Engineer: The target is an 8-oxo-dGTP diphosphatase from Planctomycetota, possibly one domain of it: MRSVISGSTFQKNSTTLVIMNDSQRASERNEQQVAVAVIHFKDLVLVGRRPPGRPWAGYLEFPGGRLQPGESWQEAAQREALEETGLSVTIEAHLLTVHADYDYGRLEIRFFSAVPAAESLPTPRAPFFWLDIARLLPEDFPPANAAVIAQLRQRLLSQR

The starting design is a 78-residue minibinder: SRRKFREYFLSQSKEDRKRFSRLLAKAIAAMIKEGVVTFPFNFKGDKTGREVMADMYEMMKPHLTEEERKWMEDLLKK

Structure prediction before any mutation:
Amino acid sequence: MRSVISGSTFQKNSTTLVIMNDSQRASERNEQQVAVAVIHFKDLVLVGRRPPGRPWAGYLEFPGGRLQPGESWQEAAQREALEETGLSVTIEAHLLTVHADYDYGRLEIRFFSAVPAAESLPTPRAPFFWLDIARLLPEDFPPANAAVIAQLRQRLLSQR
Amino acid sequence: SRRKFREYFLSQSKEDRKRFSRLLAKAIAAMIKEGVVTFPFNFKGDKTGREVMADMYEMMKPHLTEEERKWMEDLLKK
């Protein structure tokens, strides 16, 4: 059985999709919940580059996506990390929450710090790659995601 | 709307986009130190991209210096 072959999830624009994405779907619910995994290993943070032809093409993003029915926030962050990057992770902490209100609904995004379950630096699936936290710049992300960069840097640098 | 903000933001110079993103990150970091963990963004109504950025500026304003506030206000006048 190939449950992981649902590779269509790789094309969902899951991470900052709802705040910065101006694509709309008629079937979207009024309340949307998105979990984002900010995965780090020592001084490295896992990021991906948004593909050409999409809103915010070329900007960086974190893995993440919508909660499924009955799923906790942490479970969603772990599942999306595995589906999008191939990495099994342990959730550390909630970093921050962003709410966006619009005429037909509301979006809630929660960002969680996470670490790989592996003992050594794992290899992520493209287009994700490891970036030194010192090079993690707010301007490389869509503005709403830039907000999490300062919190992430402060948290990671204070962990010793 | 979200599209209108994206188009407005990307129409700014690279230097202005960079500075705005850094100021927003700075303001959010300061709010987190004060215990704020939830950050609302309001896209309701038929807002222009400039108006969405102005809403963000109002949230940021208490955490910016006088010079930074002047810079934001000049940016929003364009």

Where does it sit?

Analyst: The binder's first helix covers target Pro55, Trp56, Tyr59 and Pro143. Its second lies along a helical surface that includes target Glu139 and Ala147, and its strand pairs with the target strand from Thr97 to Asp101. All structures and outcomes here are model predictions, untested by experiment.

Engineer: Binder Arg2 hydrogen-bonds to target Val18 and Tyr104, Arg3 forms a salt bridge with target Asp22, and Asn42 grazes target Asp101. Is Arg2Val + Arg3Asp + Asn42Glu a help, a hindrance, or neither?

Analyst: A large predicted hindrance, with no reliable pose. Added negative charge near target aspartates may be unfavorable, but no single change can be blamed.

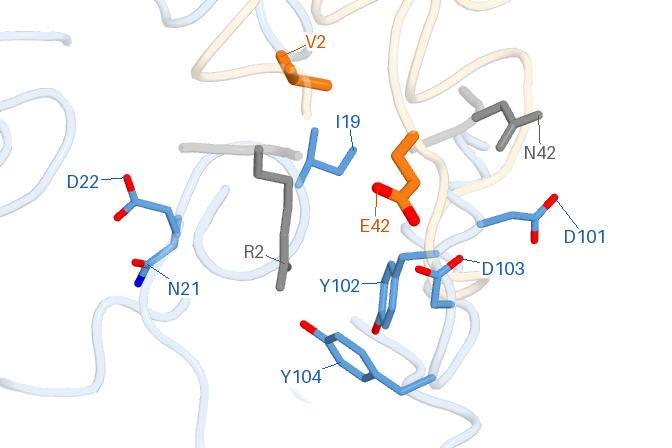
Arg2Val and Asn42Glu laid onto the earlier pose near target Asp22, Asp101 and Tyr104, with old side chains gray, new ones orange and target residues blue. Here and below, any dashes link polar atoms that lie close in one sampled model; the discussion ignores those that don't recur across predictions.

Engineer: In the binder's first helix, Arg6 pairs with target Asp22 and rests on Pro55 and Trp56. Will Arg6Asn let the binder engage more strongly?

Analyst: No, less strongly, as modelled. The pose shifts and the shorter asparagine keeps only Trp56, so lost contact with target Pro55 and Asp22 may matter.

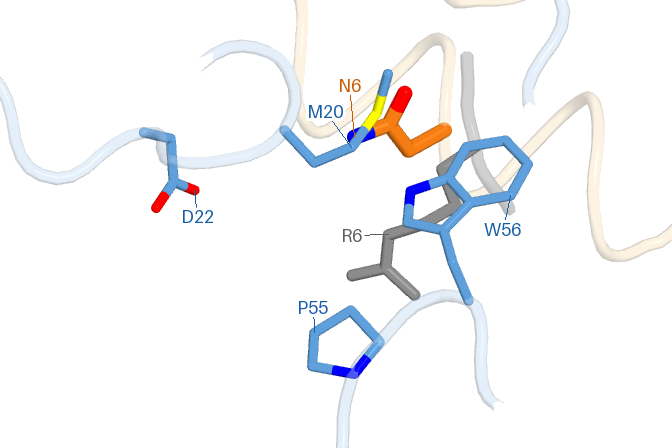
Arg6Asn with target Asp22, Pro55 and Trp56.

Engineer: Phe9, in the same helix, lies against target Trp56 and Pro143. Sort Phe9Ser: stronger binder, weaker binder, or no change.

Analyst: A much weaker binder is predicted, with no dependable pose. Small, polar serine presumably cannot replace an aromatic ring packed against tryptophan and proline.

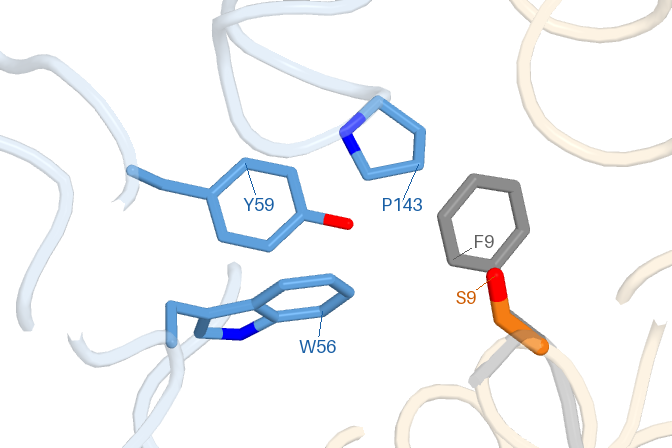
Phe9Ser laid onto the earlier pose beside target Trp56, Tyr59 and Pro143.

Engineer: What is your verdict on Arg3Thr, at the binder loop position that pairs with target Asp22?

Analyst: A predicted help, and this variant becomes the parent sequence for further changes. Thr3 has no steady contact, but the pose shifts, bringing binder Phe43 onto target Met20 and binder Lys44 onto target Asp103. The gain may come from that resettling.

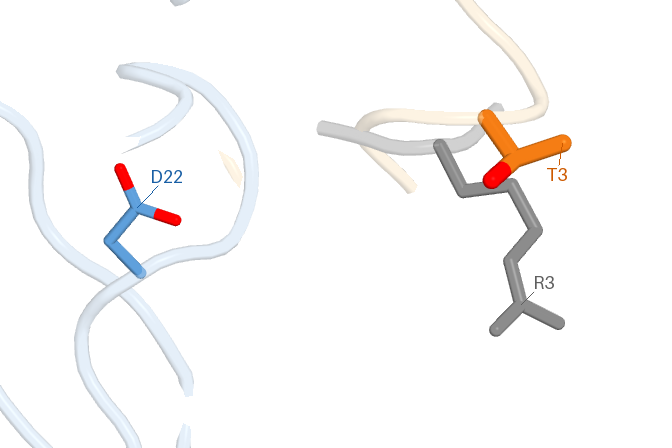
Arg3Thr with target Asp22.

Engineer: Binder Arg2 now skims target Met20 and Asn21, Phe9 meets target Trp56 and Pro143, and Phe43 meets target Met20 and Tyr102. Will Arg2Ser + Phe9Lys + Phe43Ile strengthen engagement?

Analyst: No, it is computed to be far weaker, without a trustworthy pose. Losing the Phe9 ring is a plausible cause, given the serine result, though the other changes may contribute.

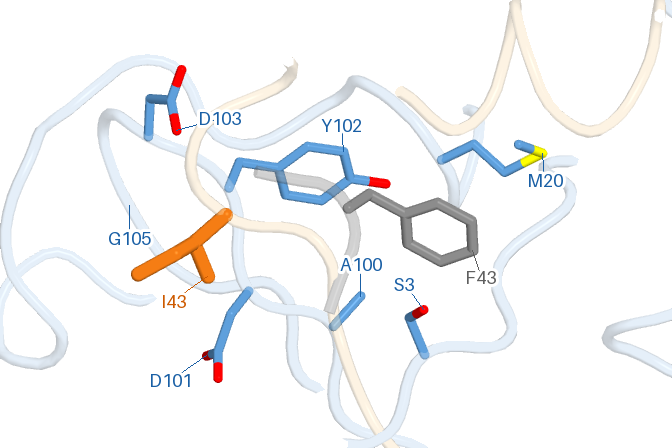
Phe43Ile laid onto the earlier pose near target Met20 and Tyr102.

Engineer: Lys18, in the binder's second helix, leans on target Glu139. Which bin for Lys18Glu: stronger, weaker, or no change?

Analyst: Weaker, by prediction. Glu18 still touches Glu139 in a shifted pose, and the two carboxylates probably repel.

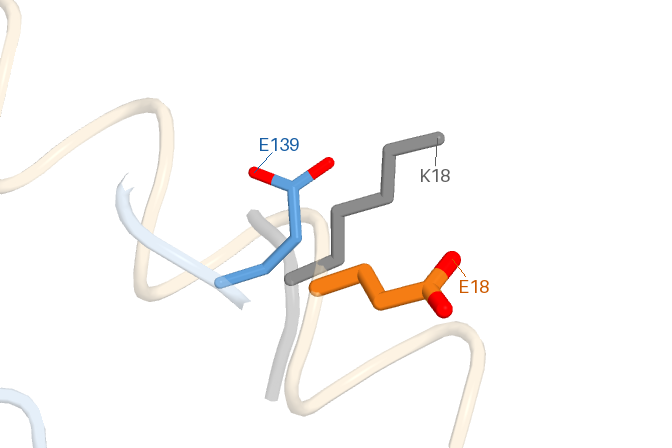
Lys18Glu with target Glu139.

Engineer: Binder Arg2 only brushes target Met20 and Asn21. Does Arg2Met help or hinder?

Analyst: Neither, really, in the model, so it is not kept. Methionine settles against Met20 while binder Phe43 leaves it, so gains and losses may cancel.

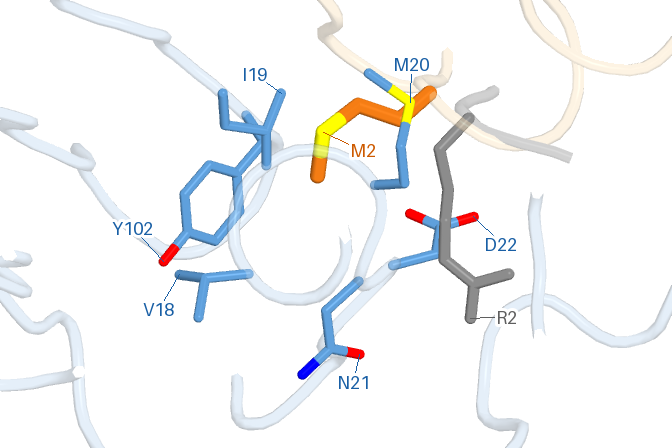
Arg2Met near target Met20 and Asn21.

Engineer: In the binder's strand and following loop, Pro40 and Asp46 lack steady contacts, while Phe41 lightly touches target Ala100 and Asp101. Will Pro40Lys + Phe41Asn + Asp46Leu engage more strongly?

Analyst: No, far less strongly, according to the prediction. In a different pose, Lys40 touches target Asp101, Asn41 bonds to its backbone, and Leu46 finds no partner. Losing proline's rigidity or phenylalanine's bulk could unsettle the strand, but these effects are not separated.

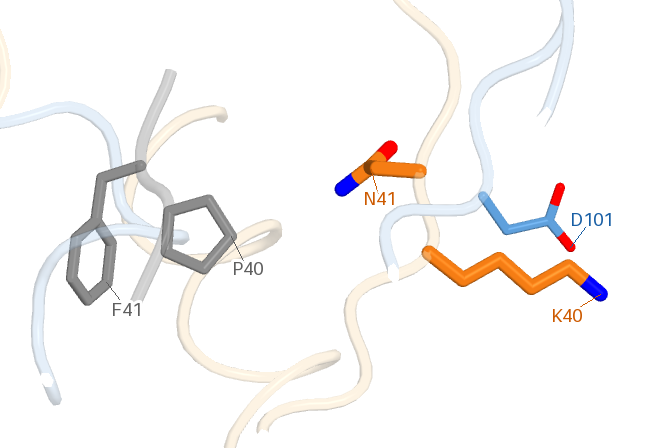
Phe41Asn and Pro40Lys near target Asp101, with the old binder laid onto the new pose.

Engineer: Binder Arg6 rests on target Pro55 and Trp56, Arg22 forms a salt bridge with target Glu139, and Asn42 grazes target Asp101. How would you sort Arg6Trp + Arg22Tyr + Asn42Lys?

Analyst: As a much weaker predicted binder. Trp6 and Lys42 keep the old partners, but Tyr22 loses hold of the target. The missing salt bridge is a reasonable suspect, although no variant isolates it.

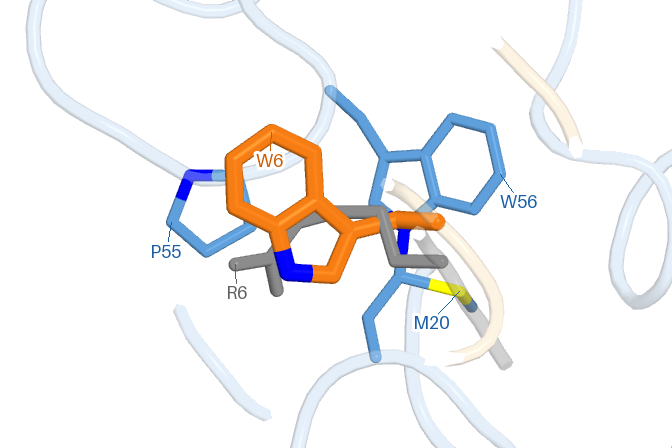
Arg6Trp with target Pro55 and Trp56.

Engineer: Gly45, in the loop after the binder's strand, hydrogen-bonds through its backbone to target Asp103. Your verdict on Gly45Ser?

Analyst: A help, as computed, and it joins Arg3Thr in the parent sequence. Serine keeps the backbone bond and adds one from its hydroxyl to Asp103. That likely anchors the loop, though the pose also shifts.

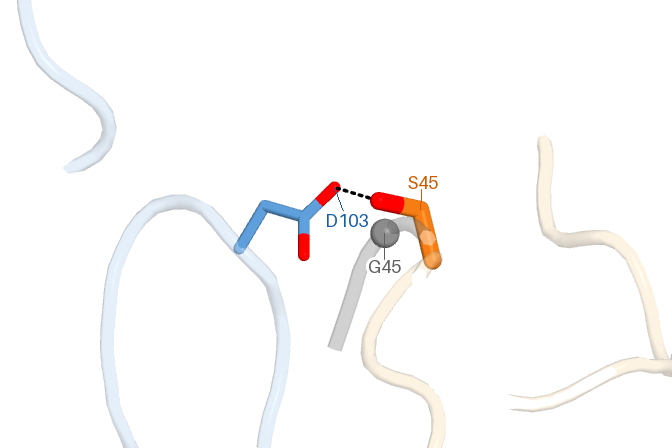
Gly45Ser with target Asp103.

Engineer: With binder Arg6 still against target Pro55 and Trp56, will Arg6Glu make it engage more strongly?

Analyst: No, about as strongly in the model, so the parent sequence stands. Glutamate keeps both contacts and hydrogen-bonds to the Trp56 backbone. Positive charge seems unnecessary here.

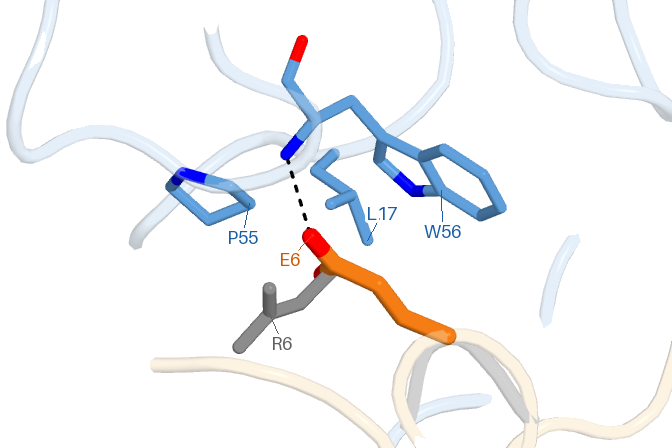
Arg6Glu with target Pro55 and Trp56.

Engineer: Binder Phe39 pairs its backbone with target Thr97 and His99 and touches Ala147. Stronger, weaker, or no change for Phe39Tyr?

Analyst: No change is expected, and phenylalanine stays. Tyrosine makes the same contacts, so its hydroxyl apparently adds little.

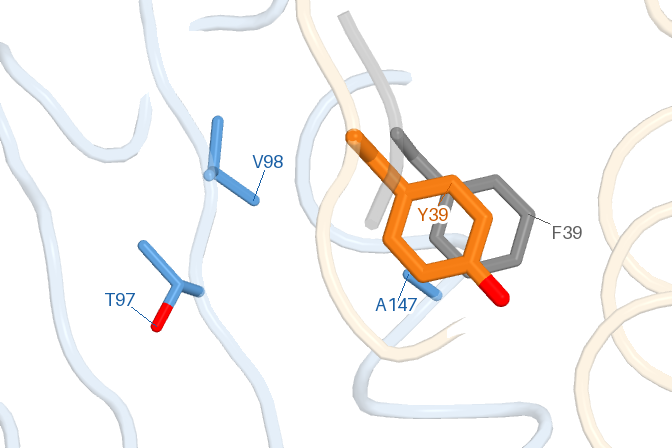
Phe39Tyr with target Thr97, Val98 and Ala147.

Engineer: Binder Thr38 touches target Thr97 and His99. Phe41 now packs against target Val98 and Ala144, Lys44 against target Asp101 and Tyr102, and both bond to the target strand's backbone. Is Thr38Lys + Phe41Ser + Lys44Met a help or a hindrance?

Analyst: A large hindrance, by prediction. All three positions lose steady contact. Removing the Phe41 ring may deprive the strand pairing of hydrophobic support, but its share is uncertain.

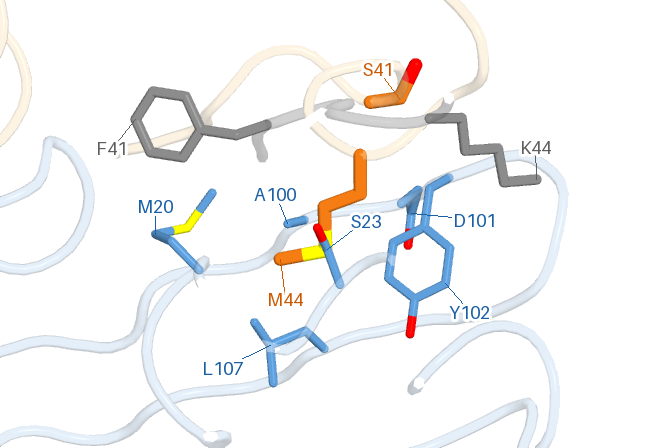
Phe41Ser and Lys44Met near target Ala100, Asp101 and Tyr102, with the old binder laid onto the new pose.

Engineer: Just before the binder's strand, Val37 makes a backbone hydrogen bond with target Thr97. Will Val37Asn tighten the association?

Analyst: No, modelled binding is about the same, and valine stays. The bond survives, presumably because it needs no particular side chain.

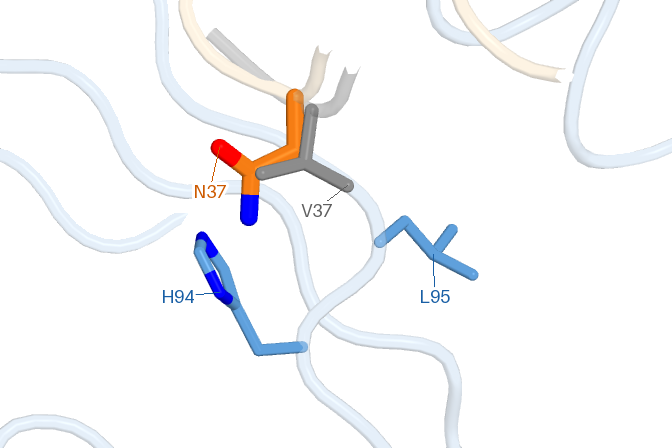
Val37Asn near target His94 and Leu95.

Engineer: Back in the binder's first helix, Phe9 still sits against target Trp56 and Pro143. Where does Phe9Met belong: stronger binder, weaker binder, or no change?

Analyst: A far weaker binder, as predicted, and no convincing pose emerges. Methionine is hydrophobic and fairly large, but it is flexible and has no flat face. Taken with the serine and lysine variants, this suggests that hydrophobicity alone is not enough, and that the target's tryptophan and proline favor an aromatic ring.

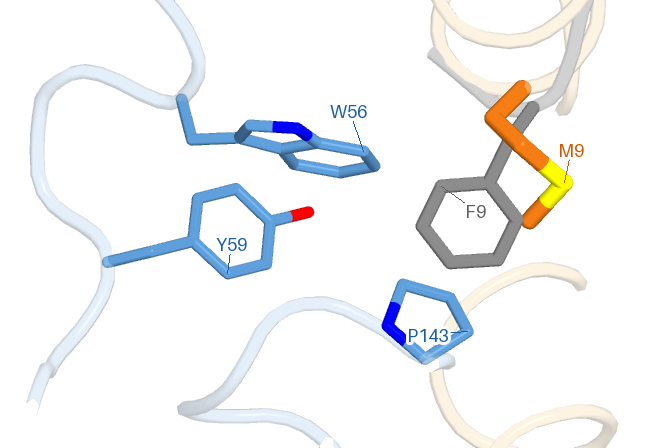
Phe9Met laid onto the earlier pose beside target Trp56, Tyr59 and Pro143.

Engineer: Binder Arg6 meets target Pro55 and Trp56, Ile28 in the second helix covers target Ala146, Ala147 and Ala150, and Lys44 lies along target Asp101 and Tyr102. Is Arg6Glu + Ile28Ala + Lys44Glu a help, a hindrance, or neither?

Analyst: A predicted help, and this variant is the new parent sequence. Glu6 adds its bond to the Trp56 backbone, Ala28 touches only Ala147, and Glu44 keeps the old contacts despite nearby like charges on target Asp101 and Asp103. Binder Phe5 gains target Trp56, and binder Phe39 gains target Leu96. Arg6Glu alone is neutral, and the contacts do not clearly explain the improvement.

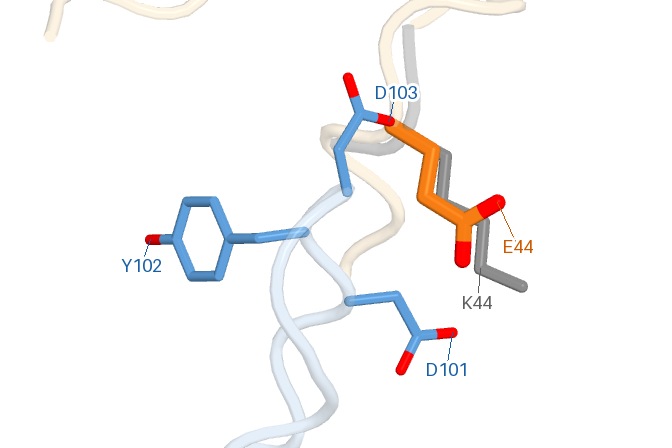
Lys44Glu with target Asp101, Tyr102 and Asp103.

Engineer: In the binder's strand, Thr38 lies against target Thr97 and His99. Will Thr38Leu let the binder engage the target more strongly?

Analyst: No, less strongly in the model, so threonine stays. The pose shifts, and leucine keeps His99 but loses Thr97. Threonine branches close to the backbone, a shape that suits strands, and it may fit these polar neighbors better than the bulkier leucine does.

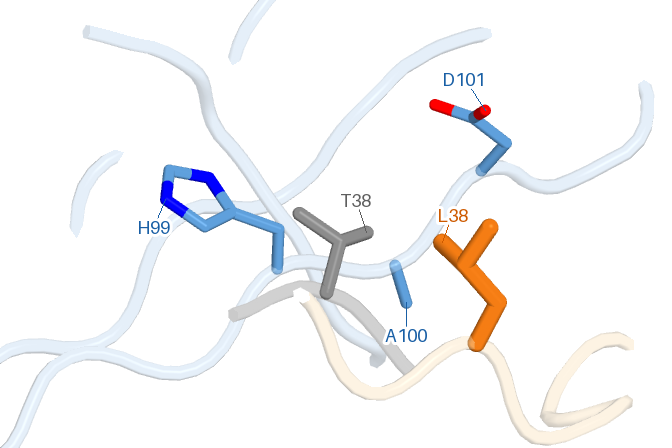
Thr38Leu near target His99, Ala100 and Asp101, with the old binder laid onto the new pose.

Engineer: Binder Glu6 rests on target Pro55 and Trp56 and hydrogen-bonds to the Trp56 backbone. Which bin for Glu6Lys: stronger, weaker, or no change?

Analyst: Weaker, as computed, so glutamate stays. Lysine touches only Trp56, without the hydrogen bond. Elsewhere, binder Thr3 leaves target Tyr102, and binder Asn42 and Glu44 stop packing against target Asp101. Since arginine does about as well as glutamate, charge alone is an unlikely cause. Lysine and asparagine both lose Pro55, which may matter more.

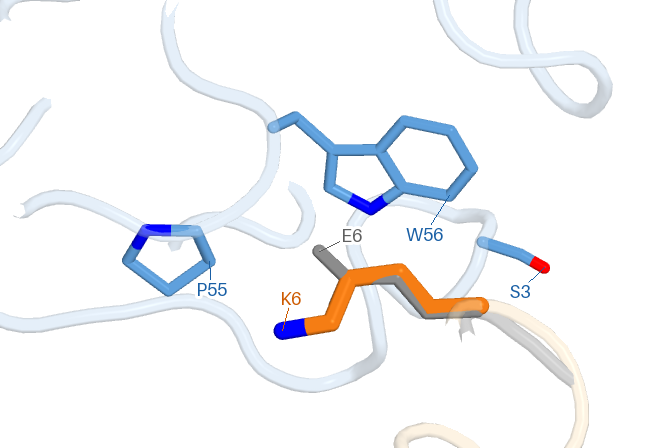
Glu6Lys near target Pro55 and Trp56, with the old binder laid onto the new pose.

Engineer: Which design comes out best overall?

Analyst: The one carrying Arg3Thr + Arg6Glu + Ile28Ala + Lys44Glu + Gly45Ser. It is predicted to bind far better than the starting design, and its interface is modelled with confidence. Its sequence is: SRTKFEEYFLSQSKEDRKRFSRLLAKAAAAMIKEGVVTFPFNFESDKTGREVMADMYEMMKPHLTEEERKWMEDLLKK

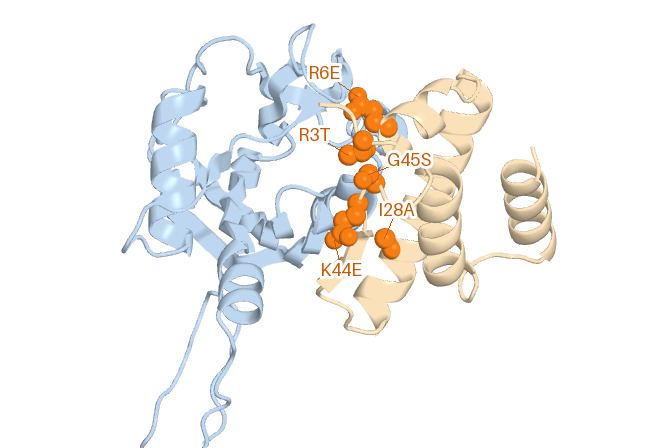
The whole final complex, with the target pale blue, the binder pale orange, and the side chains that differ from the start as orange spheres.

Engineer: What does this target want from a binder?

Analyst: The predictions most clearly favor phenylalanine at binder position 9, against target Trp56 and Pro143. Nearby, position 6 does well with glutamate or arginine, which reach both target Pro55 and Trp56. On the second helix, they favor positive charge facing target Glu139, from Lys18 and probably Arg22.

Along the binder's strand, they favor backbone pairing with target Thr97 to Asp101, supported by threonine at 38, phenylalanine or tyrosine at 39, and probably phenylalanine at 41. In the loops, they prefer serine at 45, bonding to target Asp103, and threonine over arginine at 3. Ala28 and Glu44 are supported only as a combination with Glu6.

The changes to avoid, by these predictions, are removing the ring at 9, placing an acid at 18, using asparagine or lysine at 6, and putting leucine at 38. Small polar residues at 41 also look risky, though they appear only alongside other changes.